# Tuning a minibinder against MinC

The target was the probable septum site-determining protein MinC from Pseudomonas fluorescens.

Target sequence: MSQTEPLDQDPVFQLKGSMLAITVLELARNDLDALDRQLAAKVALAPNFFNNAPLVLALDKLPAGQGVIDLPGLMRVCRSHGLRTLAIRASRIEDIAAAIAIELPVLPPSGARERPLEPLVGEEKKKPEKPPEPTIKPTKIITSPVRGGQQIYAQGGDLVVISSVSPGAELLADGNIHVYGPMRGRALAGIKGDTKARIFCQQLTAELVSIAGQYKVSEDLRRDPLWGASVQVNLSGDVLNIIRL

Starting binder: GAFRFYFFFVVVGFESGSEEEGRRVEREARRQLDAFLRFARLAGDDELARETRASFNRARRRFRALAAR

The predicted pose of the binder on its target:
Amino acid sequence: MSQTEPLDQDPVFQLKGSMLAITVLELARNDLDALDRQLAAKVALAPNFFNNAPLVLALDKLPAGQGVIDLPGLMRVCRSHGLRTLAIRASRIEDIAAAIAIELPVLPPSGARERPLEPLVGEEKKKPEKPPEPTIKPTKIITSPVRGGQQIYAQGGDLVVISSVSPGAELLADGNIHVYGPMRGRALAGIKGDTKARIFCQQLTAELVSIAGQYKVSEDLRRDPLWGASVQVNLSGDVLNIIRL
Amino acid sequence: GAFRFYFFFVVVGFESGSEEEGRRVEREARRQLDAFLRFARLAGDDELARETRASFNRARRRFRALAAR
């Protein structure tokens, strides 16, 4: 070939503009049995309308006090009616963590409010009553390996794992997380918003670390000079710092 | 109830296509809008229908702005 200039080859992809139609299921209560029954009734109105329909599950409008959302269960109920979950919309740290744990995309709550904001004006600002001196919460201690697909949650306190944590395993704590061993999974400390929570691990090989909703994924962590080292992770403002132990 | 449906439209991608491709994209999106509005009518949910139309109109404006580049 006398000329080596490559031919203009067909691209393997295009970023052409398009319009996608999205169905959103906005959950109002944490009640899977009621969801199943009520969804069946709505689907019956137009039996083939939802067949293989792409779905966003919106969890950001649930009232307070609904407890832990069973995200895989929610997805199974929706799937039984033809709705295929592509992402969730969430604001609670525990819901975001649950989605990350199963590699489900998380969308932020709507940027502009679609509904009237409940007024905050006219309500006297009340200083919260100081709680009684806090009681010491028991630290949750795990001494056996945490395997892929397992999720360990230390509600109200710290989590200490004295063993290895495999890829696909997930550690959650309201407080600090300590991993005395290889940390190959995901660690989410301070999940209720405690920005002073820290993550300590003997070997930083994690898929994700998070403190109070600020996170770094494995792509970023592998670039850190302390990849594979014994580290602490803390949060300053919105920046996660990785510091040698 | 235990839940509520919404329907909305979103513009994806950054490259404009031909005028013919743009008309095809809008026709597809309009077919989906009509299906959503039929469901909203069967469900007796006028607010759902109104919100769905508004979402479609916003997305169409954005899509046409992209296509005009």

Every structure and outcome here came from a structure prediction model, and none was tested by experiment.

## The binder's strand and the helices beside it

We began with two binder mutations, F to Y at position 8 in the strand and A to F at position 43 in the first helix. The predicted effect was neutral, so the starting design remained the current lead. Y8 kept the backbone hydrogen bonding to target I22, while its side chain went from touching target I22 and V24 to touching V24 and E114. F43 rested against target K42 and L45, which alanine had only grazed, but contacts elsewhere were both gained and lost.

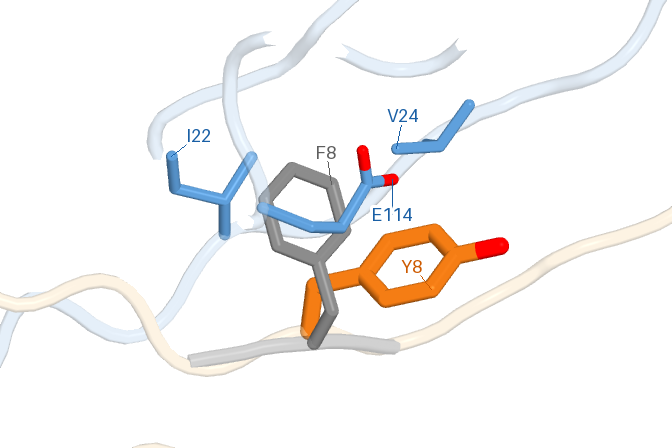
F to Y at position 8, with the old binder laid onto the new pose, the old side chain gray, the new one orange, and target I22, V24 and E114 blue. Only one of the repeated predictions is pictured each time, with dashes for its possible hydrogen bonds; some don't hold up in repeat predictions, and the text doesn't count them.

Next came Y to R at position 6, also in the strand. By the model, this design was more likely to bind, and it became the current lead. Tyrosine had lain against target V24 and E26. Arginine kept the backbone pairing with V24 and the contact with E26, and added a salt bridge to that glutamate. Placing a positive charge beside a negative one probably accounted for the gain.

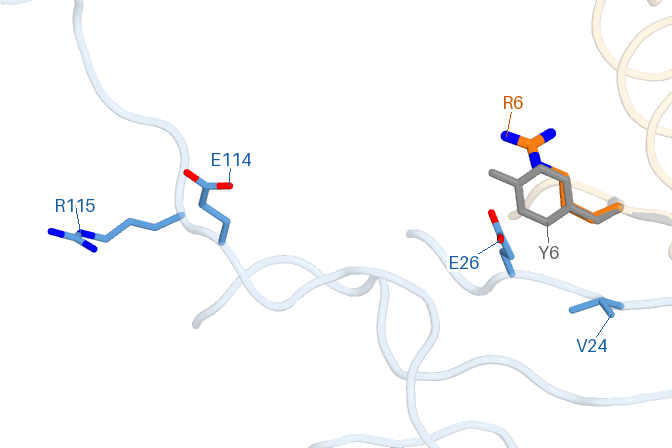
Y to R at position 6, with target V24, E26, E114 and R115.

The next design altered both helices, with V to N at position 25 and F to P at position 56. The predicted effect was strongly negative, and neither mutation was kept. V25 had touched target S18 and M19, and F56 had also leaned on M19. Afterward the model could not place the binder reliably, so there were no new contacts to interpret. Proline tends to break helices and asparagine is a poor substitute in hydrophobic packing, so either could have contributed.

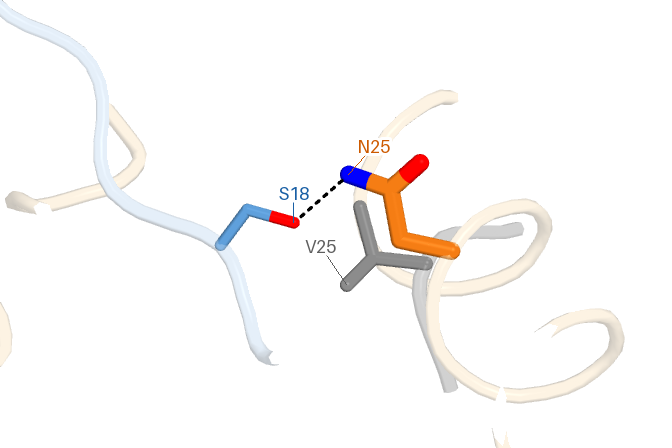
V to N at position 25 near target S18, with the old binder laid onto the new pose.

Then F to S at position 5 was combined with V to Y at position 25. The model judged this design far less likely to bind, and the lead stood. From the strand, F5 had reached a largely hydrophobic patch formed by target T23, L25, L39, K42, F50 and L83, whereas serine merely brushed target V24. Y25 still met target S18 but no longer M19. Lost nonpolar packing was a plausible cause, though the two mutations could not be separated.

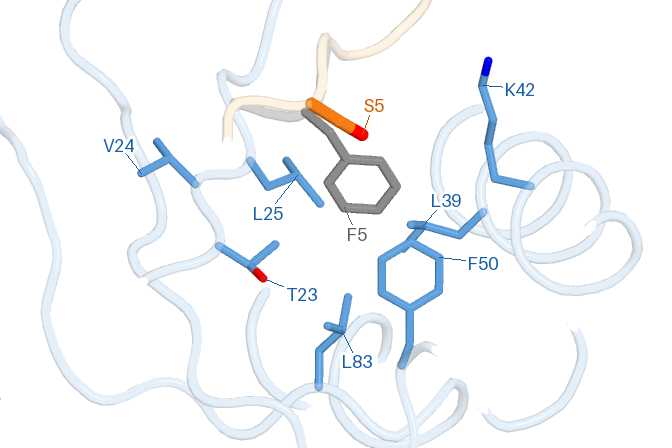
F to S at position 5, with target T23, V24, L25, L39, K42, F50 and L83.

What about A to V at position 2, in the opening loop, with A to E at position 43? The predicted effect was negligible, and the lead was unchanged. Valine extended alanine's packing on target A34 to R29, L35 and Q38, and E43 formed a salt bridge with target K42. Meanwhile, binder R6 lost its salt bridge to target E26 and binder R4 gained one to target E118, so gains and losses may have cancelled.

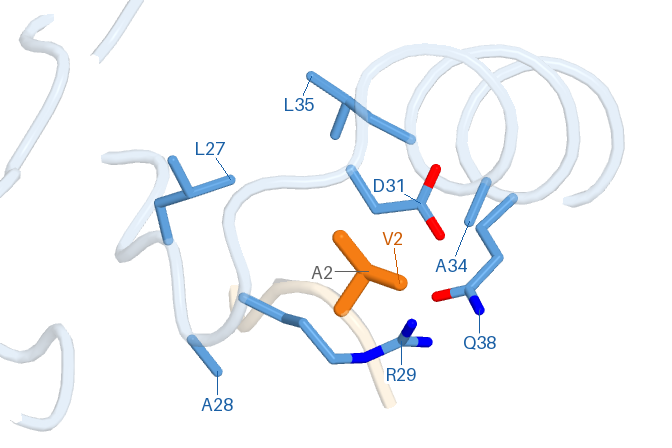
A to V at position 2, with target A28, R29, A34, L35 and Q38.

Two strand mutations followed, F to A at position 8 and V to F at position 12. By the model, binding was about as likely as before, and the pair was set aside. A8 gave up the contact with target V24, while F12 touched target S18 and L20 just as valine had. Both positions kept their backbone hydrogen bonds to the target, which may explain why such changes in size were tolerated.

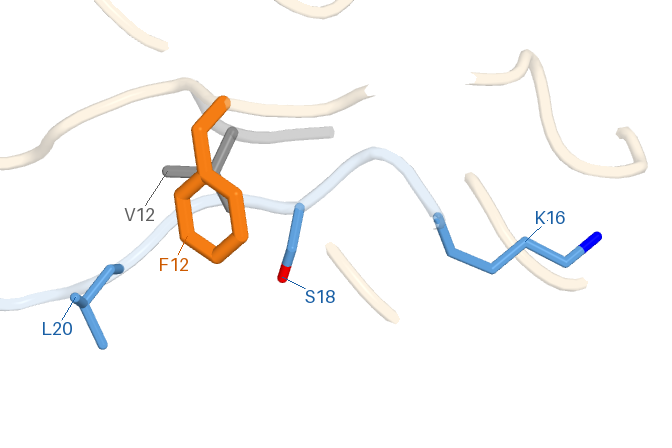
V to F at position 12, with target K16, S18 and L20.

## Around target M19 and the binder's N-terminus

Another design paired R to W at position 4 with V to N at position 25. Its predicted effect was negative, so the lead stayed. W4 preserved the strand's backbone pairing with target E26 but lost the salt bridge that arginine made to it in the lead. N25 still touched target S18 and M19, and added hydrogen bonds to S18 and the M19 backbone. The missing charge or the cost of burying a polar amide may have outweighed those bonds.

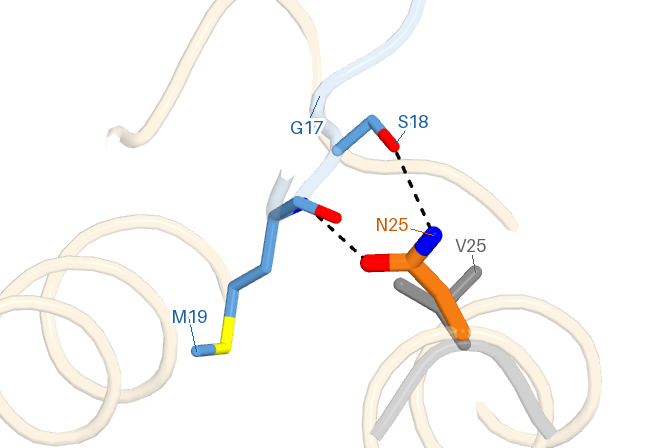
V to N at position 25, with target G17, S18 and M19.

F to Y at position 56, in the second helix, made no appreciable difference to the prediction and was not adopted. Tyrosine sat against target M19 as phenylalanine had, suggesting that the shared aromatic ring was enough for this contact.

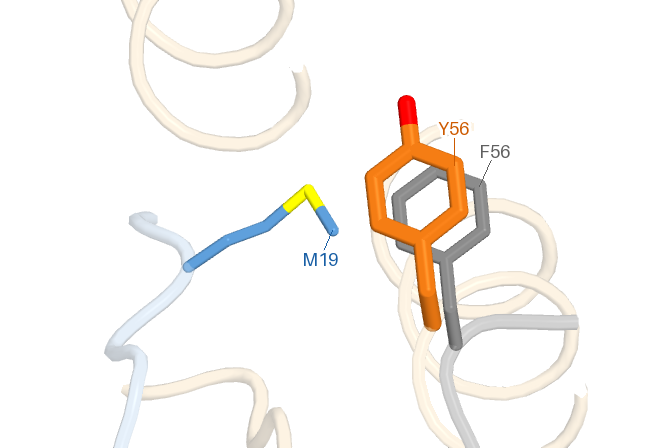
F to Y at position 56, beside target M19.

At the tip of the binder, G to S at position 1 left the design about equally likely to bind, by the model, and the lead held. Glycine had only skimmed target A28, R29 and Q38. Serine hydrogen bonded to R29 and, through its backbone, to Q38. Such bonds at an exposed chain end compete with water, which may be why they added little.

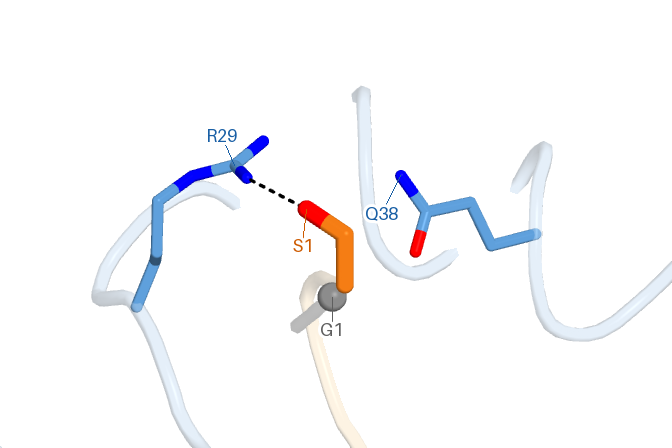
G to S at position 1, with target R29 and Q38.

Back in the helices, Q to V at position 32 came with F to T at position 63. The model found this design less likely to bind, and it was dropped. V32 touched target A21 as glutamine had. F63, however, had covered target G17, S18 and M19, and threonine hardly reached M19. Binder F14 also lost its hold on target L15. Removing the aromatic cover seemed a likely cause, although neither mutation was tried alone.

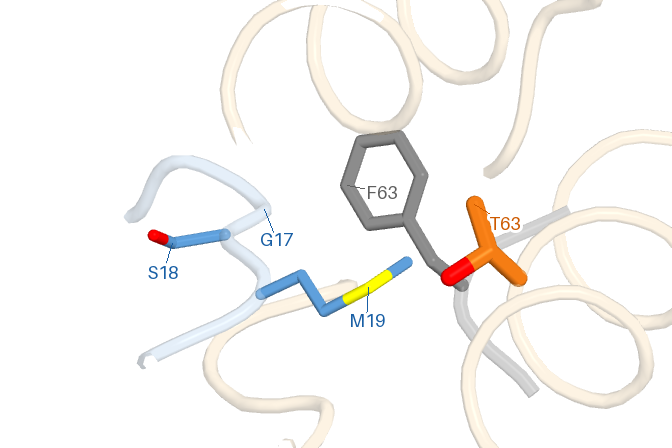
F to T at position 63, with target G17, S18 and M19.

## Along the target strand and the surface beside it

G to S at position 1 returned, now alongside F to L at position 5. The predicted effect was slightly positive, and both mutations entered the current lead. S1 hydrogen bonded to target Q38, which glycine had scarcely reached. Of phenylalanine's broad patch on the target, leucine retained only L25 and F50, so the contacts did not readily explain the gain. Since the serine alone had been neutral, the leucine or the combination was probably responsible.

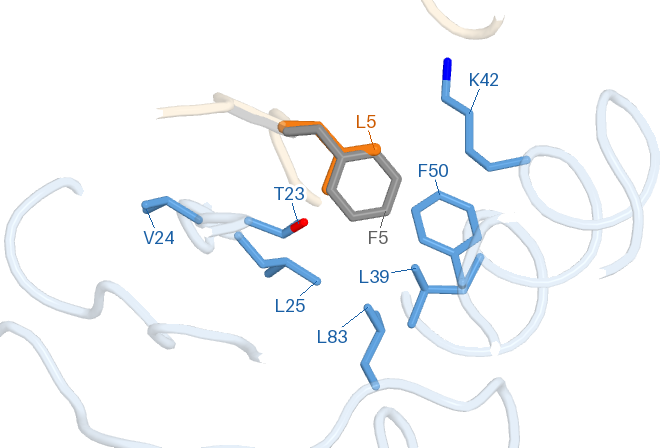
F to L at position 5, with target T23, L25, L39, K42, F50 and L83.

With F to I at position 8, the design became more likely to bind, by the model, and took over as the current lead. In the preceding lead, the F8 side chain had rested only on target V24. Isoleucine reached both I22 and V24 while keeping the backbone pairing with I22. Side chains that branch at the beta carbon favor strands, so both backbone preference and local fit may have helped.

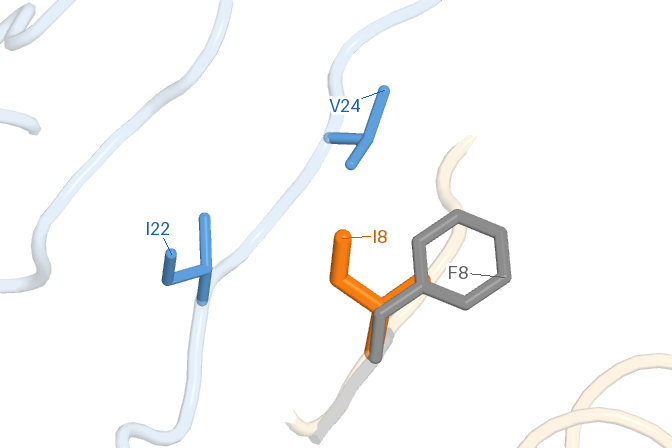
F to I at position 8, with target I22 and V24.

Further along the strand, V to R at position 10 had essentially no predicted effect, and valine stayed. Either residue paired with target L20 through the backbone, without notable side-chain packing. Unlike at position 6, arginine formed no salt bridge here, which perhaps explained why its charge brought nothing.

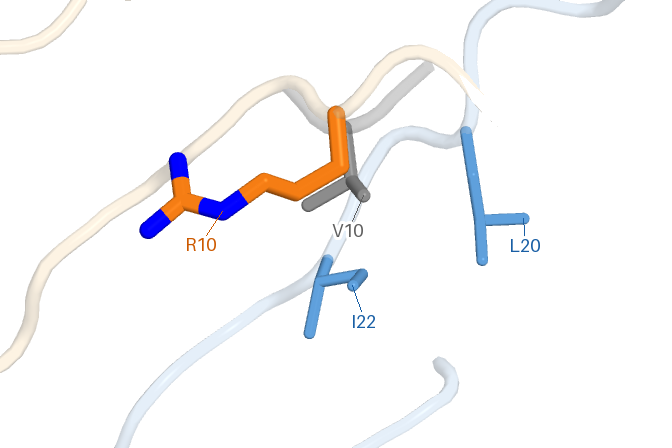
V to R at position 10, with target L20 and I22.

In the first helix, Q to R at position 32 was tried with F to A at position 36. The model rated binding about as likely as for the lead, which remained in place. R32 kept the contact with target A21, and added packing on target F49 and hydrogen bonding to its backbone. A36 still touched F49 but lost A21. The longer arginine may have made up for the missing ring.

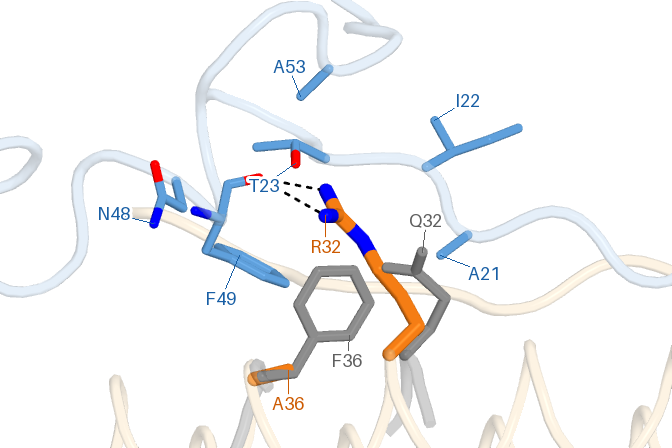
Q to R at position 32 and F to A at position 36, with target A21, I22, T23 and F49.

For I to T at position 8, the predicted effect was neutral, and isoleucine was retained. Threonine kept the backbone pairing and side-chain contact with target I22 but let go of V24. Because threonine is also beta-branched, this suggested that shape and contact with I22 mattered more than reaching V24.

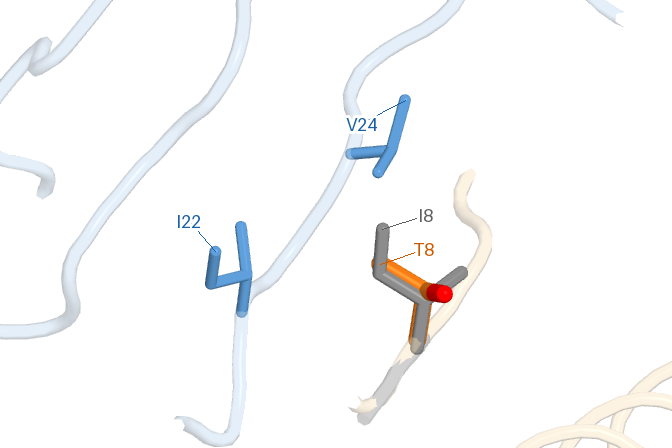
I to T at position 8, with target I22 and V24.

F to I at position 3, where the strand began, left the modelled likelihood of binding about the same and was not carried forward. Phenylalanine had nestled among target L25, L35, Q38, L39 and K42. Isoleucine held on to L25, Q38 and L39, and its backbone hydrogen bonded to Q38. A smaller hydrophobic side chain apparently covered enough of this surface.

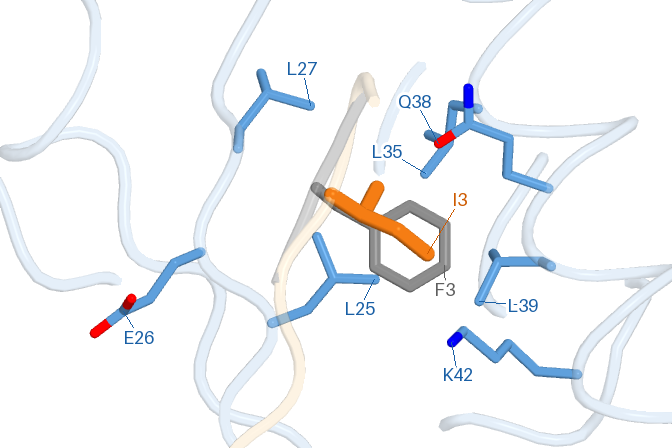
F to I at position 3, with target L25, L35, Q38, L39 and K42.

## The interface as a whole

The best design carried G to S at position 1, F to L at position 5, Y to R at position 6 and F to I at position 8. By the model, it was far more likely to bind than the starting design, and its interface was predicted with confidence.

Final binder: SAFRLRFIFVVVGFESGSEEEGRRVEREARRQLDAFLRFARLAGDDELARETRASFNRARRRFRALAAR

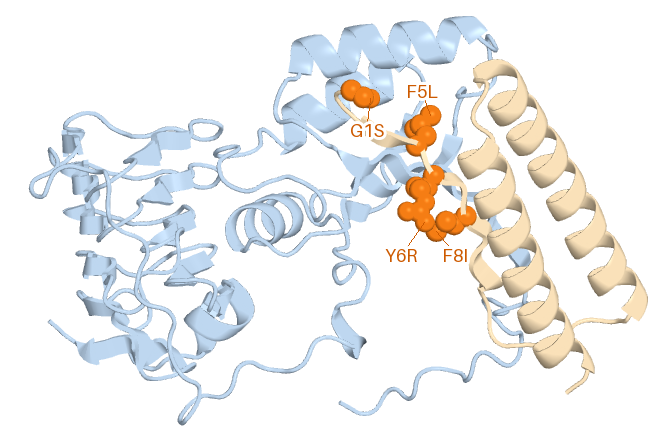
The final complex, with the target pale blue, the binder pale orange and the side chains that differ from the start as orange spheres.

So what did this target want? The predictions favored a binder strand whose positions 4, 6, 8, 10 and 12 paired, backbone to backbone, with target E26, V24, I22, L20 and S18. Along it, they favored arginine at position 6, beside target E26, and a beta-branched residue at position 8, against target I22. On the strand's other face, hydrophobic side chains at positions 3 and 5 met the patch around target L25. Phenylalanine or isoleucine served at position 3, and leucine was enough at position 5.

In the helices, the favored designs surrounded target M19 with valine at position 25 and aromatic rings at positions 56 and 63, while binder F36 and F39 covered target F49. Extra contacts from positions 1, 2 and 43 brought no clear predicted benefit. The predictions disfavored designs with serine at position 5, asparagine or tyrosine at 25, proline at 56, threonine at 63 or tryptophan at 4. Each of those came with a second mutation, so they were grounds for caution rather than isolated effects.